Reading an Antibody Interface on an OmpR/PhoB-Type Domain

The target is an OmpR/PhoB-type domain-containing protein from Campylobacter, and the sequence shown may be only one domain of it. Domains of this family are best known as the DNA-binding parts of bacterial response regulators.

Target: MPQSHIISALTAKHSQLQGQITHQKELIKMLTNELETIGKTILIFEPKFKLNEIKSKSVRAILYFKRGELTREILECLKNKPSTIDEISDYLFANSTADSHFIAKFRQNIHCTLNKLKQRNIIKQDQHTYEII

The binder is an antibody Fv, a heavy-chain variable domain (HC) paired with a light-chain variable domain (LC). Residues are numbered sequentially along each chain as shown, so the numbers will not match standard antibody schemes.

Starting design: VH: EVQLQESGPSLVKPSQTLSLTCSVTGDSITNGYWSWIRKFPGNKLEYMGYIDDDGDTYYHPSLKSRISITRDTSKNQHYLQLSSVTTEDTATYYCANDWSDYWGEGTLVTVSA VL: DIVLTQSPATLSVTPGDSVSLSCRASQSISFYLHWYQQKSHESPRLLIKYTKELASGIPSRFSGSGSGTDFTLSINSVETEDFGMYFCQQNYDLPPTFGGGTKLEIK

Modelled complex:
Amino acid sequence: MPQSHIISALTAKHSQLQGQITHQKELIKMLTNELETIGKTILIFEPKFKLNEIKSKSVRAILYFKRGELTREILECLKNKPSTIDEISDYLFANSTADSHFIAKFRQNIHCTLNKLKQRNIIKQDQHTYEII
Amino acid sequence: EVQLQESGPSLVKPSQTLSLTCSVTGDSITNGYWSWIRKFPGNKLEYMGYIDDDGDTYYHPSLKSRISITRDTSKNQHYLQLSSVTTEDTATYYCANDWSDYWGEGTLVTVSA
Amino acid sequence: DIVLTQSPATLSVTPGDSVSLSCRASQSISFYLHWYQQKSHESPRLLIKYTKELASGIPSRFSGSGSGTDFTLSINSVETEDFGMYFCQQNYDLPPTFGGGTKLEIK
Repeated sequence: MPQSHIISALTAKHSQLQGQITHQKELIKMLTNELETIGKTILIFEPKFKLNEIKSKSVRAILYFKRGELTREILECLKNKPSTIDEISDYLFANSTADSHFIAKFRQNIHCTLNKLKQRNIIKQDQHTYEII
Repeated sequence: EVQLQESGPSLVKPSQTLSLTCSVTGDSITNGYWSWIRKFPGNKLEYMGYIDDDGDTYYHPSLKSRISITRDTSKNQHYLQLSSVTTEDTATYYCANDWSDYWGEGTLVTVSA
Repeated sequence: DIVLTQSPATLSVTPGDSVSLSCRASQSISFYLHWYQQKSHESPRLLIKYTKELASGIPSRFSGSGSGTDFTLSINSVETEDFGMYFCQQNYDLPPTFGGGTKLEIK
């Protein structure tokens, strides 16, 4: 099938969207399983609890990593070498299918985690570079 | 929809501690980052600090010796305390969510003898 | 701290004019520049995030451009409800900082 510059660009975007849809379906499946597990756990403690009355919370940007996982991955990056926030982001998303907008927004979460680690004297900062103390 | 509302005294005397409450509805304060920002007369905005989902804080370096941000998760509230205030702390104080994506209505605090 | 310098300080225009507001950063902030509008006696309202993304509910007459250190907010055909203060804000580095603002006023 012959392709022009327009068809090539549209084909690339189509492929990107298919990948994003597959990724989202896997995330939905994982979250659905977790929700079911949490619900079963609630019923162990309160057998008459009405799960359908629990209201959904607003979605936040920081659902990509399990609790504590972001901290561990950042420290693994810094064990290899002192790094900037953007180098840490490249490390975290090296094999990810996350789109560039999500990665850009996630930089805020990396920054806040680095600030936390710095306040706890686990890492230090020299200009824009972070390293383990 | 997240709603934020500041409350506290509108007048504080010099050398006292300014204390404000941010009441949050529509989301839990354990989700994301919650900040305080102030706007001085003359339209200068200053980011004061935040409290994160784990209760850890960040403070602007110029305020670090006099600022405290705390929370009460059972009341879904964040609190700002700024000690040893002067007339230069007169400003409108805002609480905000996710680095200013949503802002409260703001409350004017005047520091005057 | 990263300093954001907005210019002009005041911009006087007639409704229907198109305008551009400048924000310059003291160092590169990549595309981590956001624009807020604040009308008298109101809270700041997010207009543009990440240089060019319109926030929810913002009219398409607003647009943003730039990168690195030079950023622009453009308003195509200013309407009477657009008069007020405009602030840029960066969240590339801590602390987040704001520009000094541009007042958009009726000529």

All the structures and outcomes described here come from computation; none has been measured in the laboratory.

The site is mostly helical and rich in basic residues. In the starting model, HC covers one end of it. HC D27 forms a salt bridge with target R60, while HC D52, D54 and D56 gather around target K116, with D54 also reaching R67 and D56 reaching R120. HC Y33 and Y50 lie against target C112, and HC W99 sits on Q108. LC covers the other end: F31 and Y32 rest on A104, Y50 sits between H101 and K105, Y92 lies along R107, and D93 and L94 meet H111. As you read each substitution, ask what the old side chain was doing and whether the new one can still do it.

The first variant is LC Y32F, in CDR-L1. Carrying it, the binder is predicted to be impaired in binding relative to the working design. Y32 rests on target A104 and R107. F32 keeps both neighbors and adds K105, and LC F31 and E53 also pick up contacts nearby. More contacts, then, do not bring a better prediction. The substitution removes only a hydroxyl, so losing that polar group beside a charged arginine is a possible reason. The working design keeps Y32.

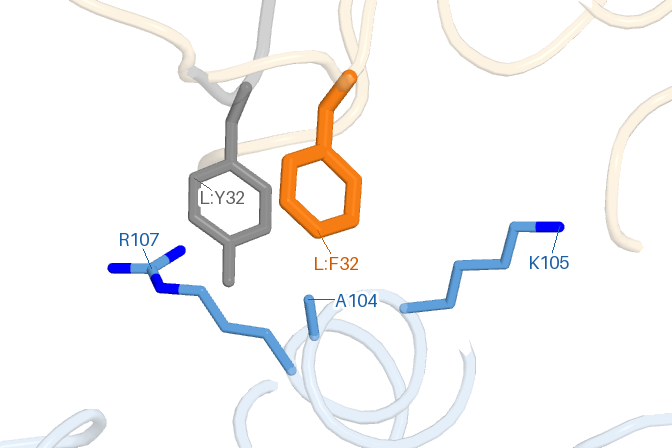
LC Y32F with target residues A104, K105 and R107; the old side chain is gray, the new one orange and the target blue. Only one of the repeated predictions is pictured each time, with dashes for its possible hydrogen bonds; the text follows the consensus of the predictions, so the two can differ.

Next comes LC N91D, in CDR-L3. Regarding the target, this variant is predicted to be a worse binder than the working design. N91 only grazes target R107 and Q108; D91 grazes the same two and H111, without forming a salt bridge. Elsewhere, HC W99 gains contact with K105, but LC K49 now lies close to that same lysine. Repulsion between the two positive charges may be part of the cost. N91 stays.

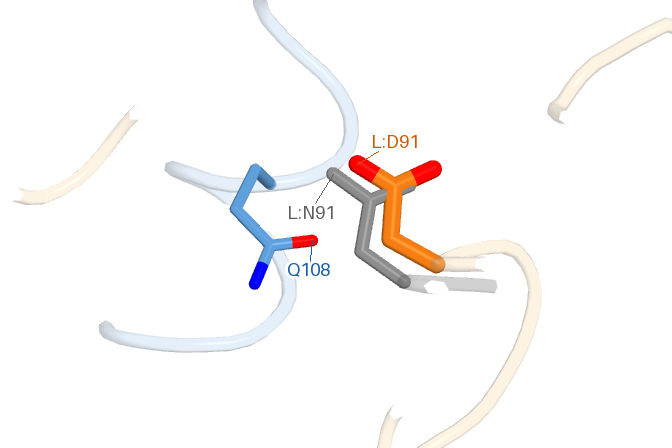
LC N91D beside target residue Q108.

HC Y33D changes CDR-H1. Relative to the working design, it is predicted to weaken the association with the target. Y33 lies against target C112, whereas D33 has no lasting contact with the target, and the salt bridge between HC D52 and K116 disappears too. A small charged side chain is probably a poor replacement for a broad aromatic ring beside C112. Y33 is kept.

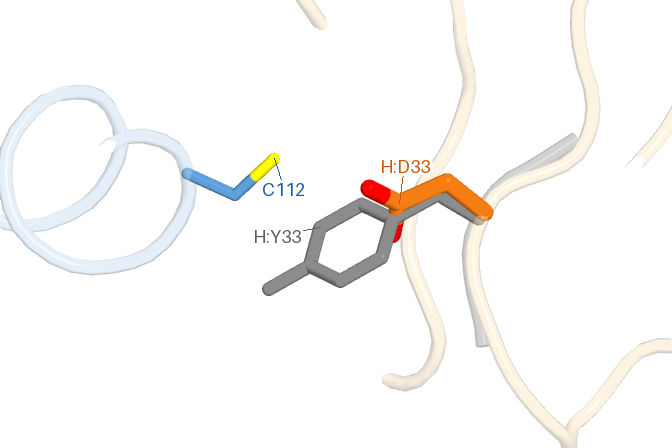
HC Y33D, with the old binder laid onto the new pose, near target residue C112.

The next variant joins three light-chain substitutions, LC Y32F + Y50F + D93Y. The sequence containing them is predicted to bind the target much more loosely than the working design. Before the change, Y32 touches target A104 and R107, Y50 touches H101 and K105, and D93 touches H111. Afterwards the model offers no placement reliable enough to read contacts from, so the structure cannot explain the large drop. Y32F alone was also unfavorable, but the effects of Y50F and D93Y cannot be separated here. None of the three is carried forward.

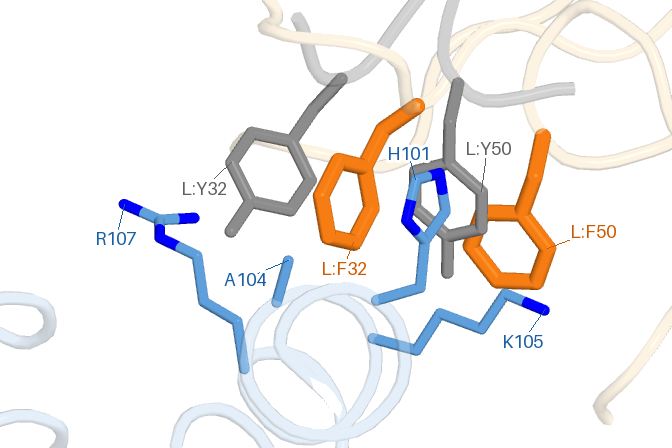
LC Y32F and Y50F with target residues H101, A104, K105 and R107.

HC Y33G + D52N + D53K alters CDR-H1 and CDR-H2 together. The variant's predicted affinity probably sinks far below that of the working design. In the working design, Y33 covers target C112, D52 forms a salt bridge with K116, and D53 lies at the edge of R67 and K116. The variant has no trustworthy modelled pose, so its new contacts are unknown. Placing a lysine where an aspartate faced two basic residues would be expected to cause repulsion, though the other two substitutions may share the blame. The working design is unchanged.

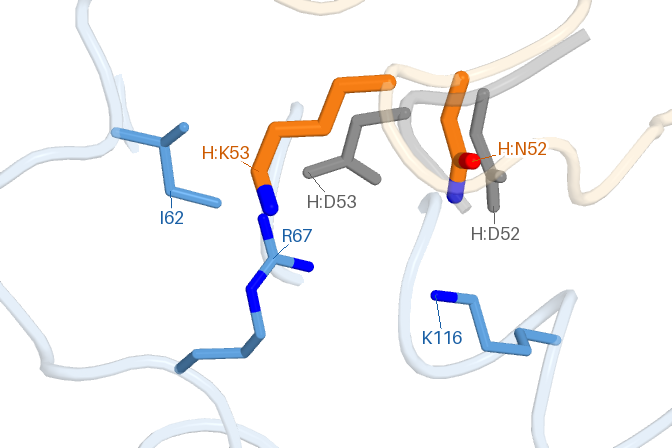
HC D53K and D52N, with the variant laid onto the earlier design's pose, near target residues I62, R67 and K116.

LC D93S shortens a side chain in CDR-L3. Carrying it, the binder is predicted to be impaired in binding relative to the working design. D93 rests against target H111, and S93 makes only slight contact there. The smaller, uncharged side chain probably offers the histidine less to interact with. D93 remains.

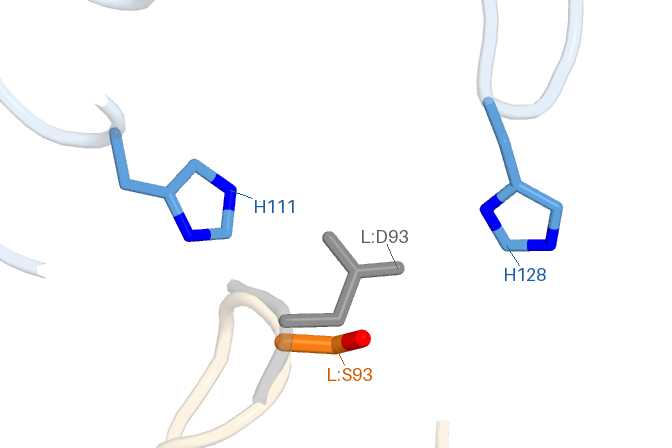
LC D93S with target residues H111 and H128.

HC N31D adds an acid in CDR-H1. Regarding the target, this variant is predicted to be about as good a binder as the working design. N31 sits at the fringe of target R60, while D31 forms a salt bridge with K57. That looks like a gain, yet the prediction stays level. One possible reason is that pairing the charges also means stripping water from them, which can cancel the benefit. With no predicted advantage, D31 is not adopted.

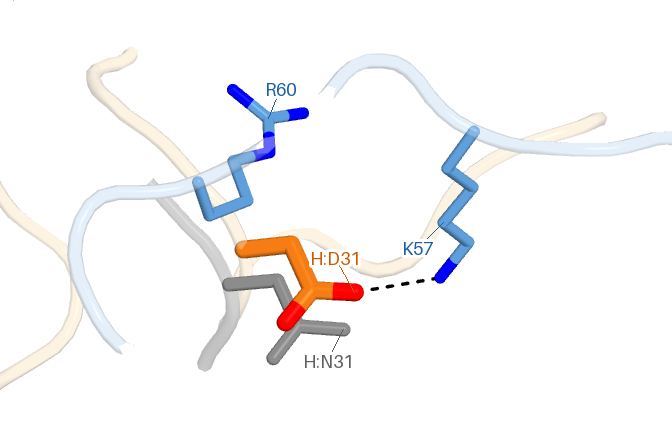
HC N31D with target residues K57 and R60.

HC N31W + T57H + W99Y touches all three heavy-chain loops. Relative to the working design, the combination is predicted to weaken the association with the target. W31 gains contact with target R60 and L63, plus a backbone hydrogen bond to R60. H57 keeps the backbone hydrogen bond to Q119 that T57 made. W99 leaves its place on Q108, and Y99 instead lies on K105 and hydrogen-bonds to N109. The smaller ring at 99 may cover the surface less well, but the three effects are not separated. All three original residues stay.

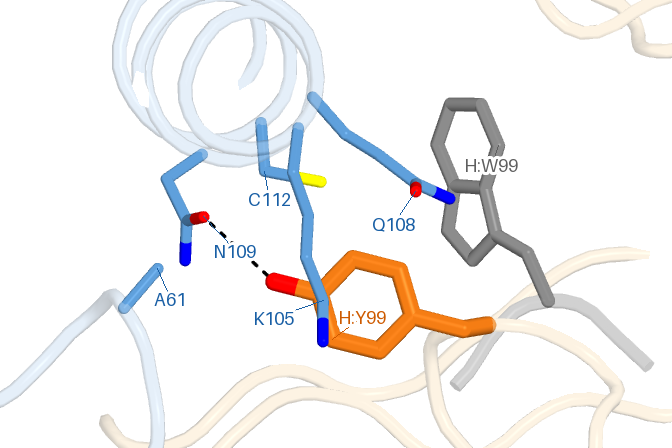
HC W99Y with target residues A61, K105, Q108, N109 and C112.

HC D27A + HC D56N + LC E53D spans both chains. The sequence containing these substitutions is predicted to bind the target more loosely than the working design. D27 loses its salt bridge with target R60, since A27 makes no steady contact. N56 still touches K116 but replaces a salt bridge to R120 with a hydrogen bond. LC D53 keeps the hydrogen bond to H101 that E53 made, and LC N91 gains contact with Q108. Losing the charge of D27 opposite an arginine is a plausible cost, although no single substitution can be held responsible. The working design stands.

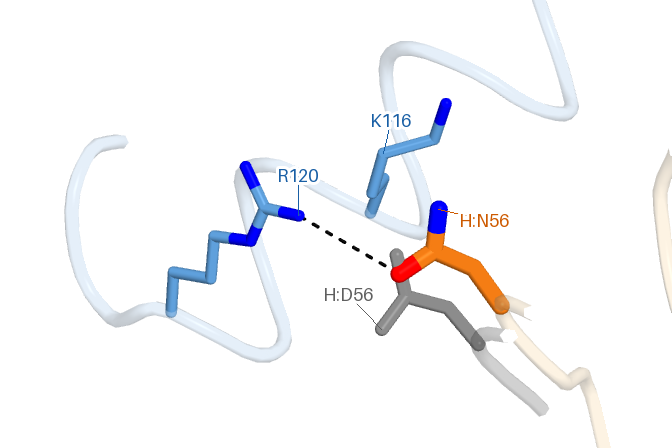
HC D56N with target residues K116 and R120.

HC Y33K + HC D53N + LC N91S follows. The variant's predicted affinity probably sinks below that of the working design. K33 still lies against target C112, N53 loses the slight contact D53 had with R67 and K116, and LC S91 gains a hydrogen bond to Q108. Bringing a positive charge to a basic surface while removing a negative one is a likely handicap, but the share of each substitution is unknown. None is kept.

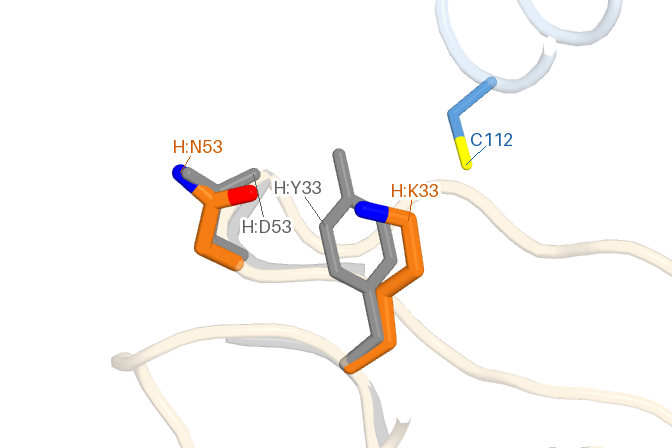
HC Y33K and D53N, with the old binder laid onto the new pose, near target residue C112.

HC Y33P + HC D56T + LC D93Y is another three-part change. Carrying it, the binder is predicted to be improved in binding relative to the working design. P33 touches target C112 only lightly, and T56 keeps its contact with K116 but gives up the salt bridges to K116 and R120. LC Y93 moves from H111 to H128. Nearby, HC D52 now lies against K116 and LC Y92 against D86. The larger aromatic surface at LC 93 may help, but the gain belongs to the set, not to any one member. All three substitutions enter the working design.

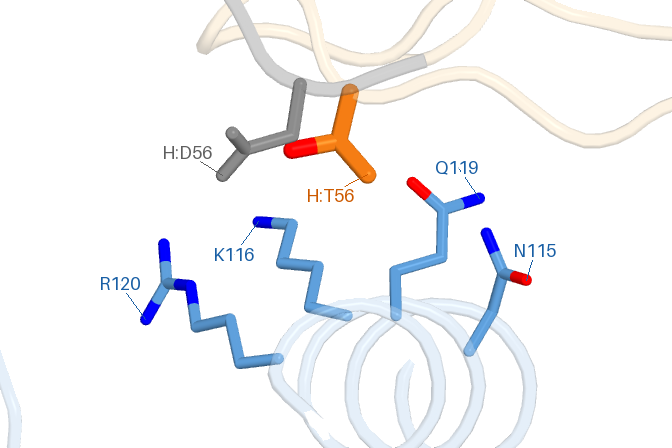
HC D56T with target residues N115, K116, Q119 and R120.

LC Y32F now returns in this new background. Regarding the target, the variant is predicted to be a worse binder than the working design. Y32 and F32 touch the same target residues, A104 and R107, so the contacts do not explain the difference. The lost hydroxyl remains the simplest suspect. Y32 stays.

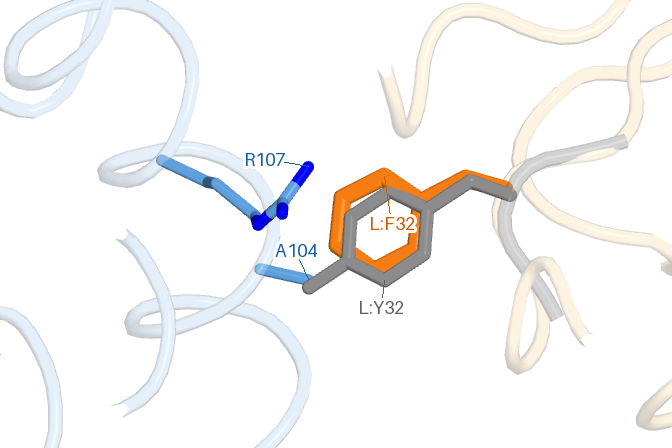
LC Y32F in the updated design, with target residues A104 and R107.

HC T56L puts a greasy side chain in CDR-H2. Relative to the working design, it is predicted to weaken the association with the target. Both T56 and L56 rest on target K116, but with leucine HC D52 loses its contact with that lysine. A purely hydrophobic side chain probably suits this charged, polar neighborhood less well than threonine. T56 is retained.

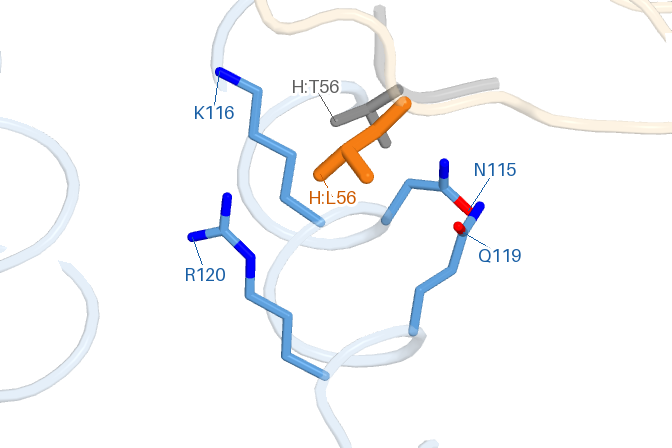
HC T56L with target residues N115, K116, Q119 and R120.

HC D54Q removes an acid from the same loop. The sequence containing it is predicted to bind the target more loosely than the working design. D54 both touches target K116 and forms a salt bridge with it. Q54 keeps only a hydrogen bond, and HC D52 again loses its contact with K116. Glutamine is polar but uncharged, so it probably offers the lysine a weaker partner. D54 stays.

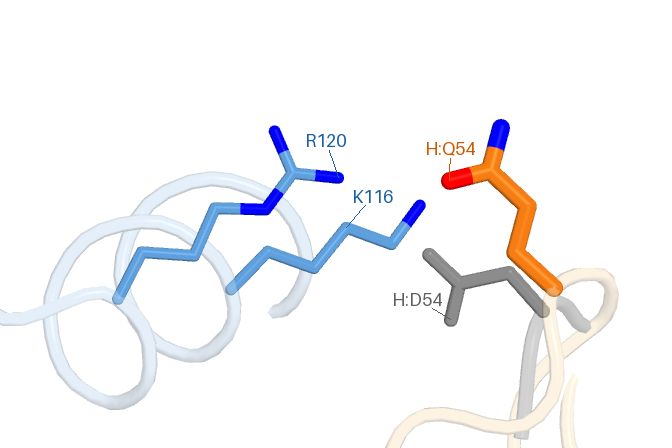
HC D54Q with target residues K116 and R120.

LC N91D is tried again, now beside Y93. The variant's predicted affinity probably rises above that of the working design. The direct contacts hardly account for this: N91 skims target R107, Q108 and H111, and D91 skims only the last two. Elsewhere, HC N31 gains contact with R60 and HC W99 with C112. An added negative charge may suit this basic surface, but the same substitution was unfavorable in the starting background, so its value seems to depend on its surroundings. D91 joins the working design.

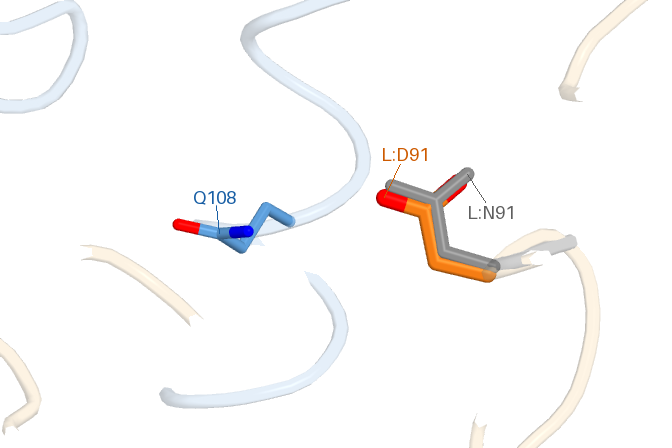
LC N91D in the updated design, beside target residue Q108.

HC D53E lengthens an acidic side chain in CDR-H2. Carrying it, the binder is predicted to be severely impaired in binding relative to the working design. D53 forms a salt bridge with target K116, but the variant has no dependable modelled pose, so the fate of that bridge is unknown. The charge is unchanged, which makes the extra length the likely problem. D53 is kept.

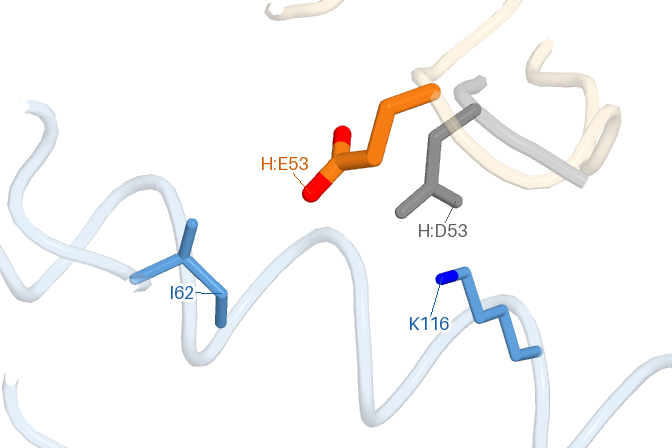
HC D53E, with the variant laid onto the earlier design's pose, near target residues I62 and K116.

The overall best is therefore the working design that carries HC Y33P and D56T with LC N91D and D93Y. It is predicted to bind far better than the starting design, though its modelled interface deserves only moderate confidence.

Final design: VH: EVQLQESGPSLVKPSQTLSLTCSVTGDSITNGPWSWIRKFPGNKLEYMGYIDDDGTTYYHPSLKSRISITRDTSKNQHYLQLSSVTTEDTATYYCANDWSDYWGEGTLVTVSA VL: DIVLTQSPATLSVTPGDSVSLSCRASQSISFYLHWYQQKSHESPRLLIKYTKELASGIPSRFSGSGSGTDFTLSINSVETEDFGMYFCQQDYYLPPTFGGGTKLEIK

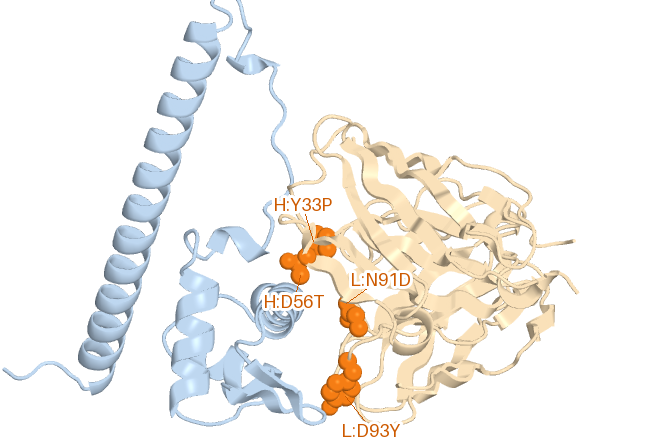
The whole final complex, with the target in pale blue, the binder in pale orange, and the side chains that differ from the start as orange spheres.

What does this target seem to want from a binder? First, acids in the heavy chain. In the final model, D52, D53 and D54 surround target K116, and D27 and D98 pair with R60. The predictions favor keeping aspartate at 54 over glutamine, and at 53 over glutamate, so length appears to matter as well as charge. The losses that include D27A, D52N, D53K or D53N point the same way, but those changes came in combinations. More acid is not always better: N31D gains a salt bridge without a predicted benefit.

At HC 56, the predictions favor threonine over leucine. Threonine replaced aspartate only as part of a set, so that comparison stays open. At HC 33, aspartate is unfavorable in place of tyrosine, while proline appears only within the improved set. HC W99 spans Q108, H111 and C112 in the final model, and a broad aromatic seems sensible there, though its replacement by tyrosine was never tested alone.

On the light chain, the predictions favor tyrosine at 32, where phenylalanine loses in both backgrounds. Y50 and Y92 supply further aromatic contacts, to H101, A104 and K105 and to D86 and R107. At 93, serine is unfavorable against aspartate, while tyrosine belongs to one poor combination and one good one. At 91, aspartate helps only in the later background.

Overall, the predictions favor short acids facing the lysines and arginines, and tyrosines or tryptophan across the helix. They advise against adding positive charge, trimming contact residues, or assuming that a substitution will behave the same way once its neighbors have changed.